# Side-chain substitutions in a minibinder against a flavin reductase family protein

A protein surface that mixes nonpolar side chains with charges and exposed backbone poses a chemical problem: a binder gains by covering the nonpolar parts, but pays for any polar group it strips of water and leaves unpaired. The site considered here, on a flavin reductase family protein from Actinomycetes, is such a surface, built from strands and neighbouring loops and helix. The binder is a helical protein of 75 residues. All structures and binding outcomes are computational estimates, and none has been measured.

Target sequence: MSTGFTDCMSMSPVVNLAGYGIEADHFRSLAAALPTGVTVVTTLTADGAPVGMTSGAVCSLSCEPPLVLTCIGKGSQTLGAIKQRQSFCVNVLASGSDAISNRFATSGGDKFTDVDWRPGPGGLPVLTTGTTAHAICELYQVVPAGDHEIVIGLIVAGDSDPSGSPLVYYRRGYAGFDALA

Starting binder sequence: MSFEELLEKLYEMMAEILDEEDFEEVEEKIEKLYEDPTVENYFALKAVVQKHASGHPAIQEIQDVLQQIVIRLIQ

The two are predicted to dock like this:
């Protein structure tokens, strides 16, 4: 059972890591132990239609220049639209907005009809209820990694509500964050 | 490069690749951004540049210049 590593020694620049490392259920258990905020990443298609998806894989990256990253699955319609538009908005969800999160986590359908939003800079959709902050991003870089791509955005505009309480995702469940007032 | 030098670079690149009608639209947005350097005017310029140059072989170089412009704008 130790022969799989030598099969990876081909002249290919990409090492095939399939089956190397921990099992999928173990990975999911480790990932679930990390509490995250919940965001909706929004942009426009080439035809100007709004698209978006829920992401808990968001991280502030740099202060100078001001960078944020989000990890998006390679097959995502939203990822394709980000690459085409070269811009996107990160909408940070507020406590009590699990319905918005679930709506944008689902494939297909009209996600924007029953959600309050406005066009921001460049026409980018900015959600106007159920959020504590938003960041308008210029696409800075895209880095492929495994089954996702790291989408790095330069924050060029945005706003936040310092009185807002964030939506938290932990152990595959939603929670609020209420302790600090 | 300074914000102004980057705008001049974009001006020259777009003048080389666009016909006069399309270039006039880009030129107007460059002048507006130069006179009133806001994120909103940056995105107005970006939209017009993408409209006319998205299929051009130099599109990646053009997008790199746009990115440098907005970096200078927000500093």

The binder initially presents V39, Y42, F43, K46 and Q50 from helix 3, and Q63, Q67, V70 and I74 from helix 4. Each round makes substitutions in the incumbent, the best design so far, and is judged against it.

## 1. Q63->Y

With Q63->Y, the binder is predicted to grip the target far worse. The glutamine, on helix 4, rests against target Q86, whereas the variant finds no reliable placement. The contacts do not explain so large a loss, and the starting design stays.

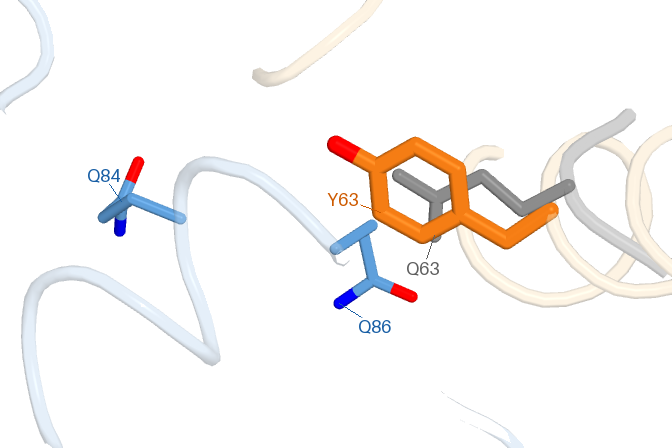
Q63->Y beside target Q84 and Q86, with the old side chain gray, the new one orange and target residues blue. Each close-up shows one of several predicted models, with close polar atoms joined by dashes; the text goes by what most predictions agree on, which may be fewer bonds.

## 2. I71->K

With the incumbent as the baseline, I71->K raises predicted affinity. The helix 4 isoleucine only grazes target Y140 and L154; lysine lies against target P65, and binder K46 gains a hydrogen bond to the backbone of target R85. Lysine's long chain may reach the proline while leaving its charge in water. K71 is carried forward.

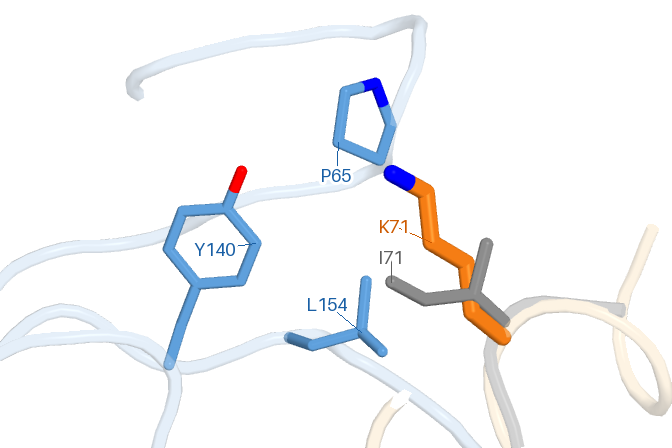
I71->K with target P65, Y140 and L154.

## 3. Q50->W

Against the target, Q50->W makes for a much worse predicted binder, with no credible docking. The glutamine on helix 3 hydrogen-bonds to the backbone of target R85, and a rigid indole probably cannot reproduce the reach and geometry of its amide. Q50 stays.

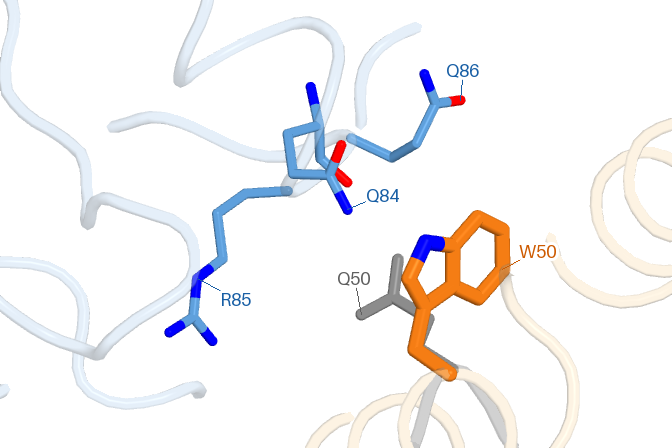
Q50->W laid onto the earlier pose, with target Q84, R85 and Q86.

## 4. E35->N

Carrying E35->N, the binder is predicted to bind much like the incumbent. Neither residue at this helix 2 position makes lasting contact with the target, so removing the charge appears neutral. The substitution is not kept.

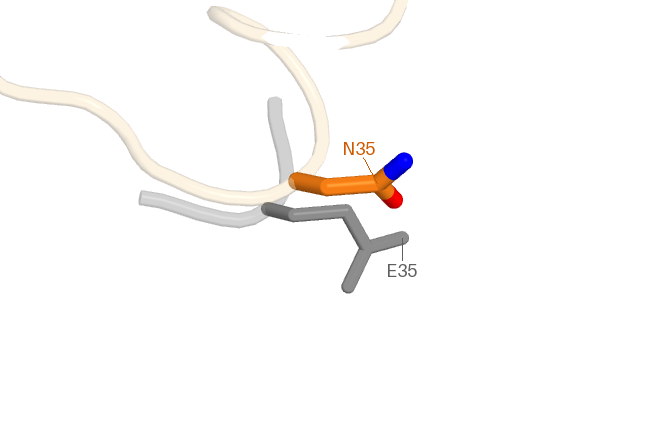
E35->N, with no target residue close enough to draw.

## 5. Y42->T/F43->N/K71->I

With Y42->T/F43->N/K71->I, the binder is expected to bind far less tightly, and no dependable complex emerges. Binder Y42 hydrogen-bonds to and leans on target E138, while F43 covers target S87, P121, G122, I136 and V156. Small polar replacements would leave much of that surface bare, a likelier cause than the return to I71, although neither is tested alone here. The incumbent stands.

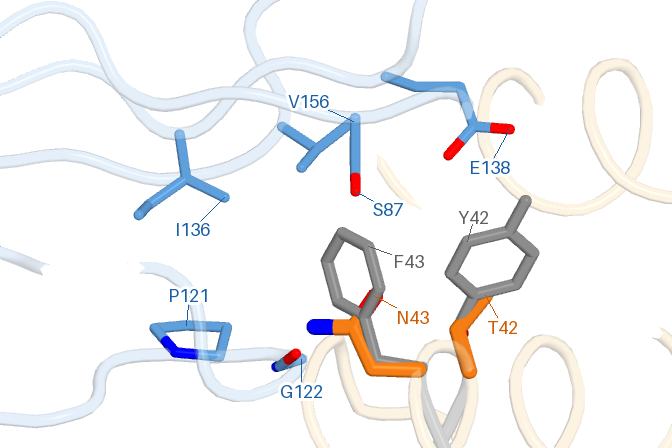
F43->N and Y42->T laid onto the earlier pose, with target P121, I136, E138 and V156.

## 6. K9->E/Q50->F/Q63->M

With K9->E/Q50->F/Q63->M, the modelled grip is far worse, and the binder's position becomes uncertain. Binder K9, on helix 1, has no steady contact, but Q63 touches target Q86, and phenylalanine cannot supply Q50's bond to target R85. That loss would agree with round 3, though the effects cannot be separated. Nothing is retained.

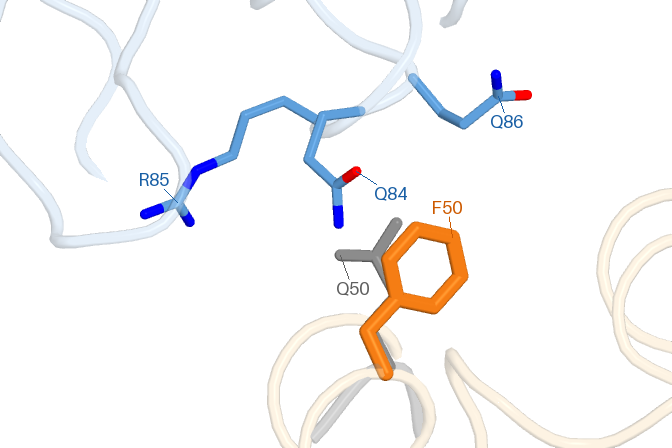
Q50->F laid onto the earlier pose, with target Q84, R85 and Q86.

## 7. E40->W

Relative to the incumbent, E40->W keeps predicted affinity near baseline. The helix 3 glutamate scarcely reaches target P121. Tryptophan lies across target G120 and P121, but binder K71 loses contact with target P65. The gain and loss may cancel, and E40 stays.

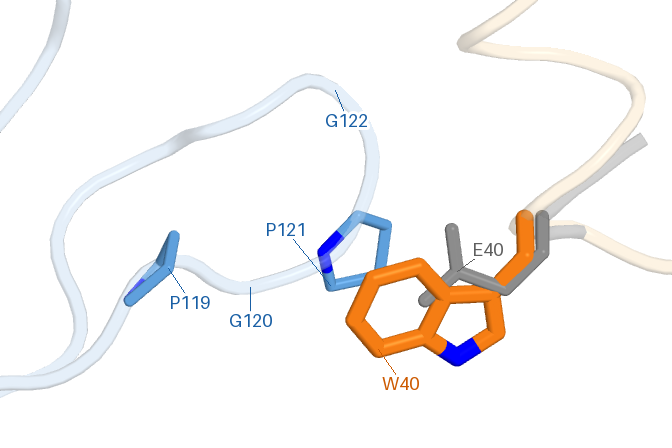
E40->W with target P119, G120, P121 and G122.

## 8. Y42->N/F43->L/V70->F

Y42->N/F43->L/V70->F makes for a far worse binder in the prediction, without a trustworthy binding mode. Both helix 3 rings are removed, while binder V70, which sits against target E138 and V156, grows considerably. Lost coverage and crowding are both plausible causes. The incumbent is unchanged.

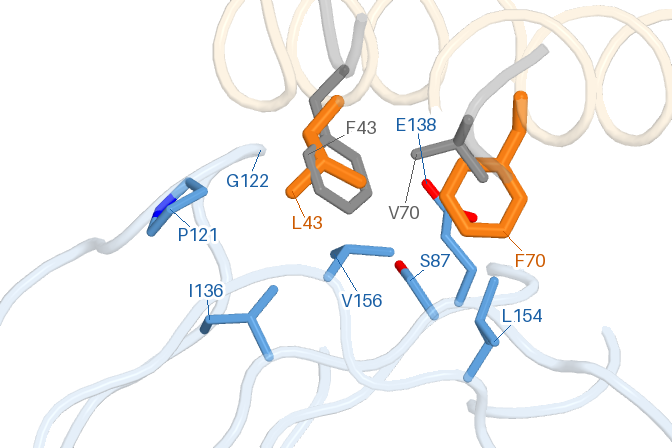
F43->L and V70->F with target P121, I136, E138, L154 and V156.

## 9. Q50->G/I74->L/Q75->R

Carrying Q50->G/I74->L/Q75->R, the binder is predicted to bind far worse than the incumbent and has no well-defined placement. Glycine removes the side-chain bond to target R85 and can destabilize a helix. Leucine alters the shape presented to target P66, L154 and V156, while the terminal Q75 only brushes target E64. The loss of Q50 is again suspect, but not isolated. All three are dropped.

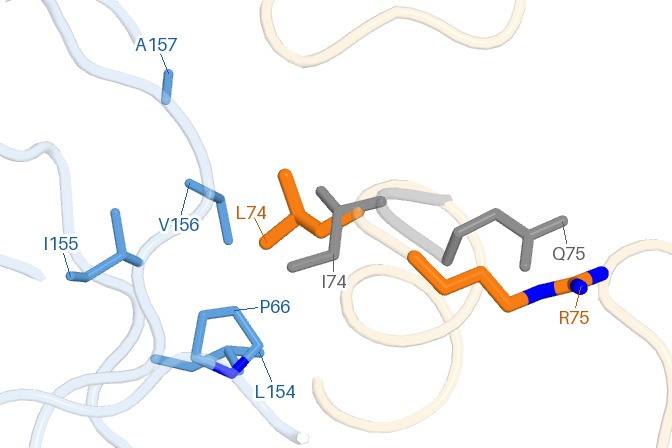
I74->L and Q75->R laid onto the earlier pose, with target P66, L154 and V156.

## 10. E40->P/Y42->F/K71->E

With E40->P/Y42->F/K71->E, binding is expected to be much less tight, and the model cannot settle on a complex. Proline may distort helix 3, phenylalanine lacks the hydroxyl with which Y42 bonds to target E138, and glutamate reverses the charge beside target P65. Any of these could contribute, and none is kept.

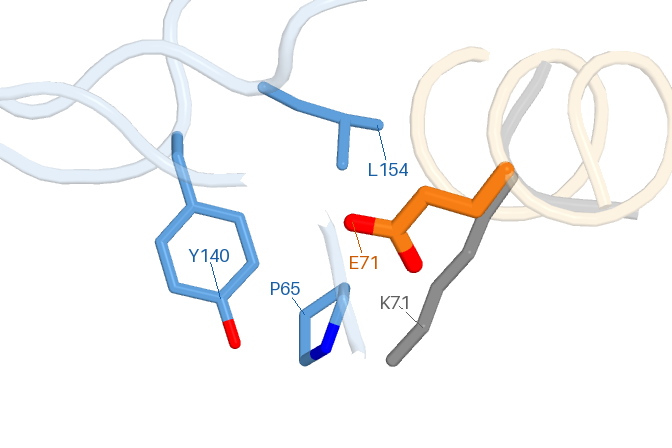
K71->E laid onto the earlier pose, with target P65, Y140 and L154.

## 11. F43->W

With F43->W, the binder is predicted to grip far worse, losing any convincing placement. Phenylalanine fits among target S87, P121, G122, I136 and V156. Since tryptophan is also aromatic, the result suggests that this patch selects for size and shape. F43 remains.

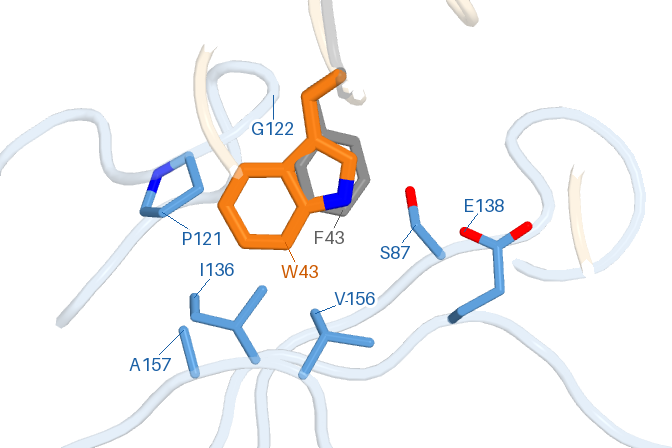
F43->W laid onto the earlier pose, with target S87, P121, G122, I136 and V156.

## 12. E12->N/E35->N/Q63->Y

Taking the incumbent as the baseline, E12->N/E35->N/Q63->Y raises computed affinity. Binder positions 12 and 35, on helices 1 and 2, remain off the interface, and Y63 rests on target Q86 as glutamine did. Binder K71 adds contact with target L154, while F43 leaves target S87.

The same tyrosine fares very badly in round 1, so its effect apparently depends on the surrounding sequence, which now includes K71 and two fewer acidic residues. No single substitution can take the credit, and all three enter the incumbent.

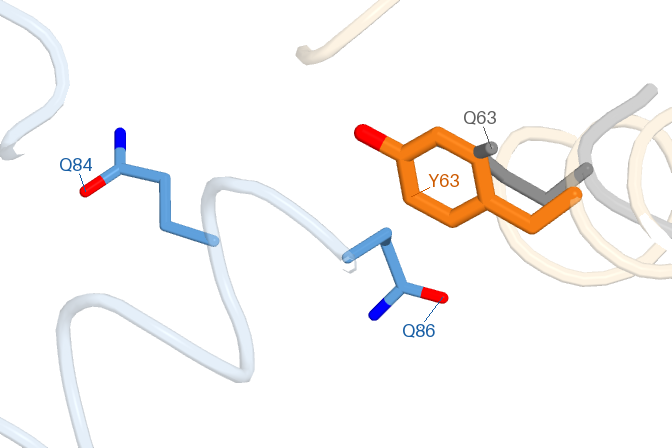
Q63->Y with target Q84 and Q86.

## 13. Q67->I

Against the target, Q67->I makes for an essentially unchanged predicted binder. The helix 4 glutamine bonds to the backbone of target L139 and Y140 and rests on Y140; isoleucine instead contacts target E138 and L154. Binder F43 and K46 gain packing on target E138, while K46 loses it on target Q86 and V70 on target E138. New packing seems to offset the lost hydrogen bonds, and the substitution is not adopted.

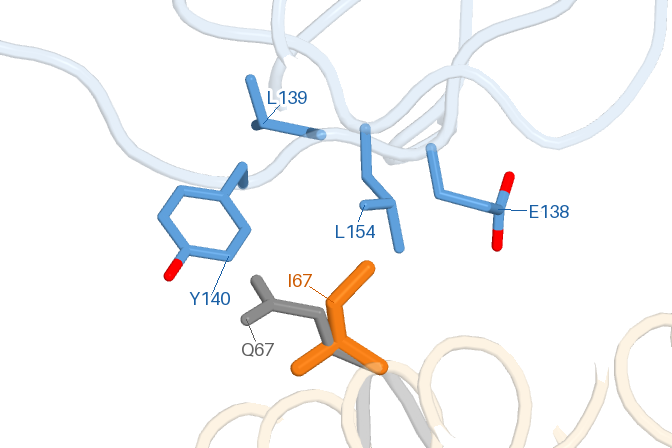
Q67->I with target E138, L139, Y140 and L154.

## 14. S54->Q

Carrying S54->Q, the binder is expected to bind about as well as the incumbent. This loop serine makes no sustained contact, and glutamine just reaches target Q84. Binder V39 also gains contact with target V156, but these additions appear too marginal to matter. S54 stays.

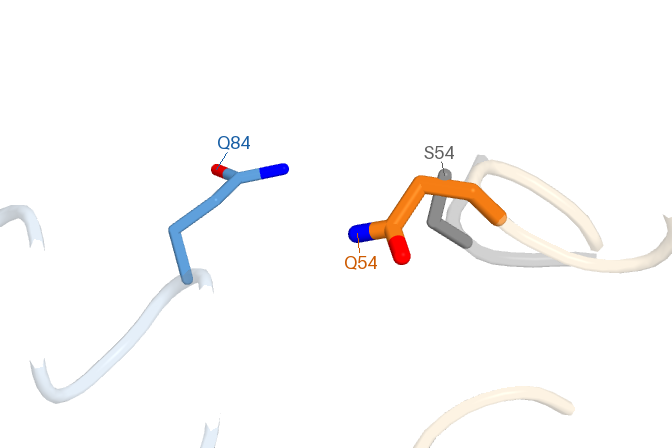
S54->Q with target Q84.

## 15. E40->D/Q67->I/Q68->E

With E40->D/Q67->I/Q68->E, the binder is expected to bind more tightly. Binder I67 again trades backbone hydrogen bonds for contact with target E138 and L154, with the same neighbouring shifts as in round 13. The shorter D40 draws back from target P121, and position 68, on helix 4, stays clear of the target. Since I67 alone is neutral, the gain presumably involves one or both of the other substitutions, though the contacts do not show how. All three are carried forward.

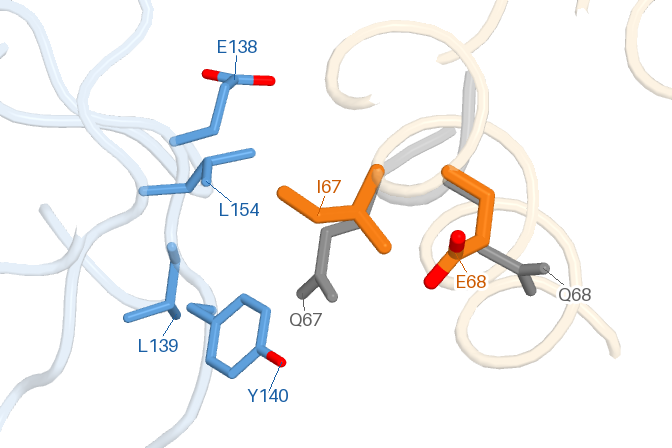
Q67->I and Q68->E with target E138, L139, Y140 and L154.

## 16. F43->V/K46->A/Y63->E

With F43->V/K46->A/Y63->E, the predicted grip is far worse, and no reliable arrangement is found. Valine shrinks the side chain covering target P121, I136 and V156. Alanine removes K46's salt bridge to target E138 and its bonds to the backbone of target R85 and Q86, while glutamate replaces the ring beside Q86. These losses may compound, and the incumbent stands.

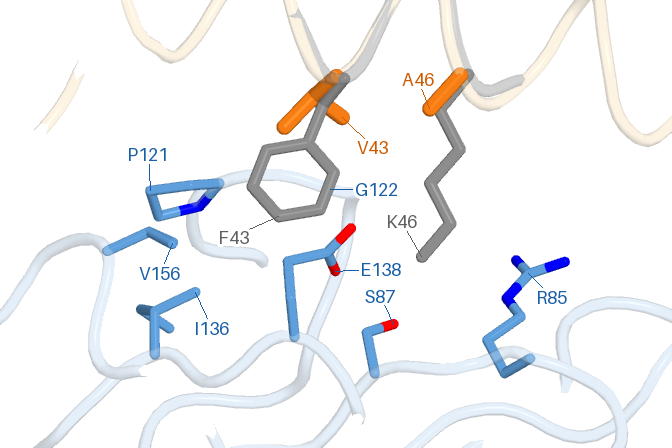
F43->V and K46->A laid onto the earlier pose, with target R85, P121, I136, E138 and V156.

## 17. I74->H

Compared with the incumbent, I74->H lowers predicted affinity. Isoleucine, near the end of helix 4, nestles against target P66, L154 and V156, whereas histidine holds no steady contact. A flat, polar ring apparently suits this nonpolar patch less well than a branched hydrocarbon. I74 is retained.

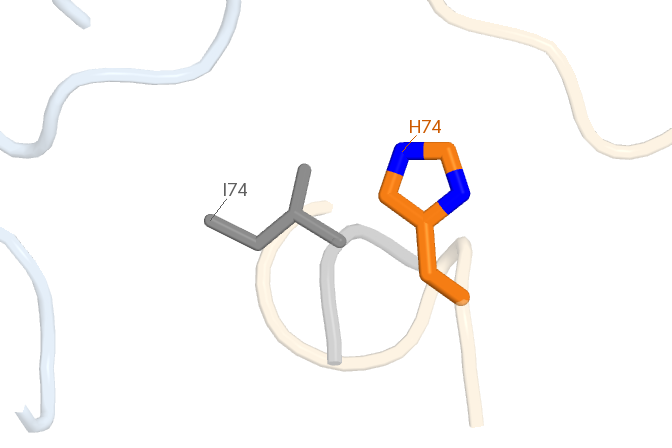
I74->H, with the old binder laid onto the new pose and no target residue close enough to draw.

## 18. F43->L/Y63->W/V70->L

F43->L/Y63->W/V70->L makes for a much worse predicted binder, whose docking is unresolved. All three remain largely nonpolar, but F43 loses its ring, and larger side chains face target Q86 and V156 from binder positions 63 and 70. Shape mismatch is a reasonable inference, though its location is uncertain. The set is discarded.

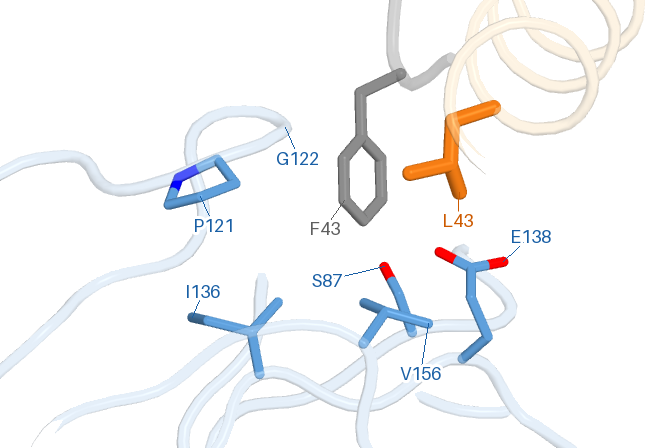
F43->L with target P121, G122, I136, E138 and V156.

## The resulting design and the demands of the site

The best design is that of round 15, which carries E12->N/E35->N/E40->D/Q63->Y/Q67->I/Q68->E/I71->K. It is predicted to bind far better than the start, with a confidently modelled interface.

Final binder sequence: MSFEELLEKLYNMMAEILDEEDFEEVEEKIEKLYNDPTVDNYFALKAVVQKHASGHPAIQEIYDVLIEIVKRLIQ

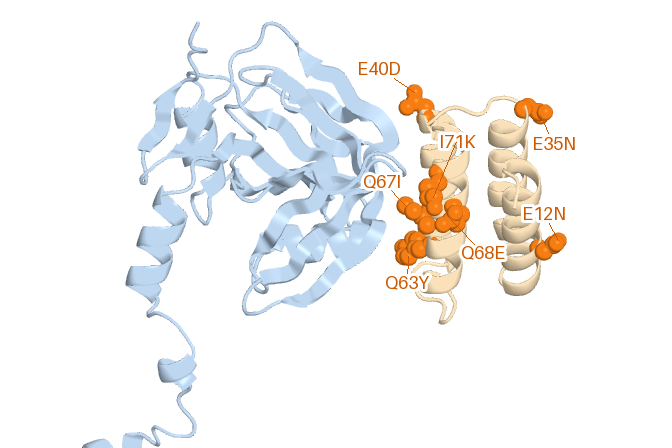
The final complex, with the target pale blue, the binder pale orange and side chains differing from the start as orange spheres.

The predictions favor closely fitted nonpolar side chains around target V156: binder F43 over target P121, G122 and I136, a compact V70, and I74 against target P66 and L154. Alongside them, they favor polar partners for target E138 and the backbone of target R85 and Q86, supplied by binder Y42, K46 and Q50. Evidence for F43, Q50 and I74 includes single substitutions; that for Y42, K46 and V70 comes only from combinations.

Elsewhere on the binder, lysine is preferred to isoleucine at position 71, beside target P65. Position 67 accepts either glutamine or isoleucine, and tyrosine at 63 depends on context. Added reach at 40 or 54 brings no predicted benefit alone. The changes to avoid, by these predictions, are resizing F43, removing the Q50 amide, placing histidine at 74, and disturbing several of the central contacts at once.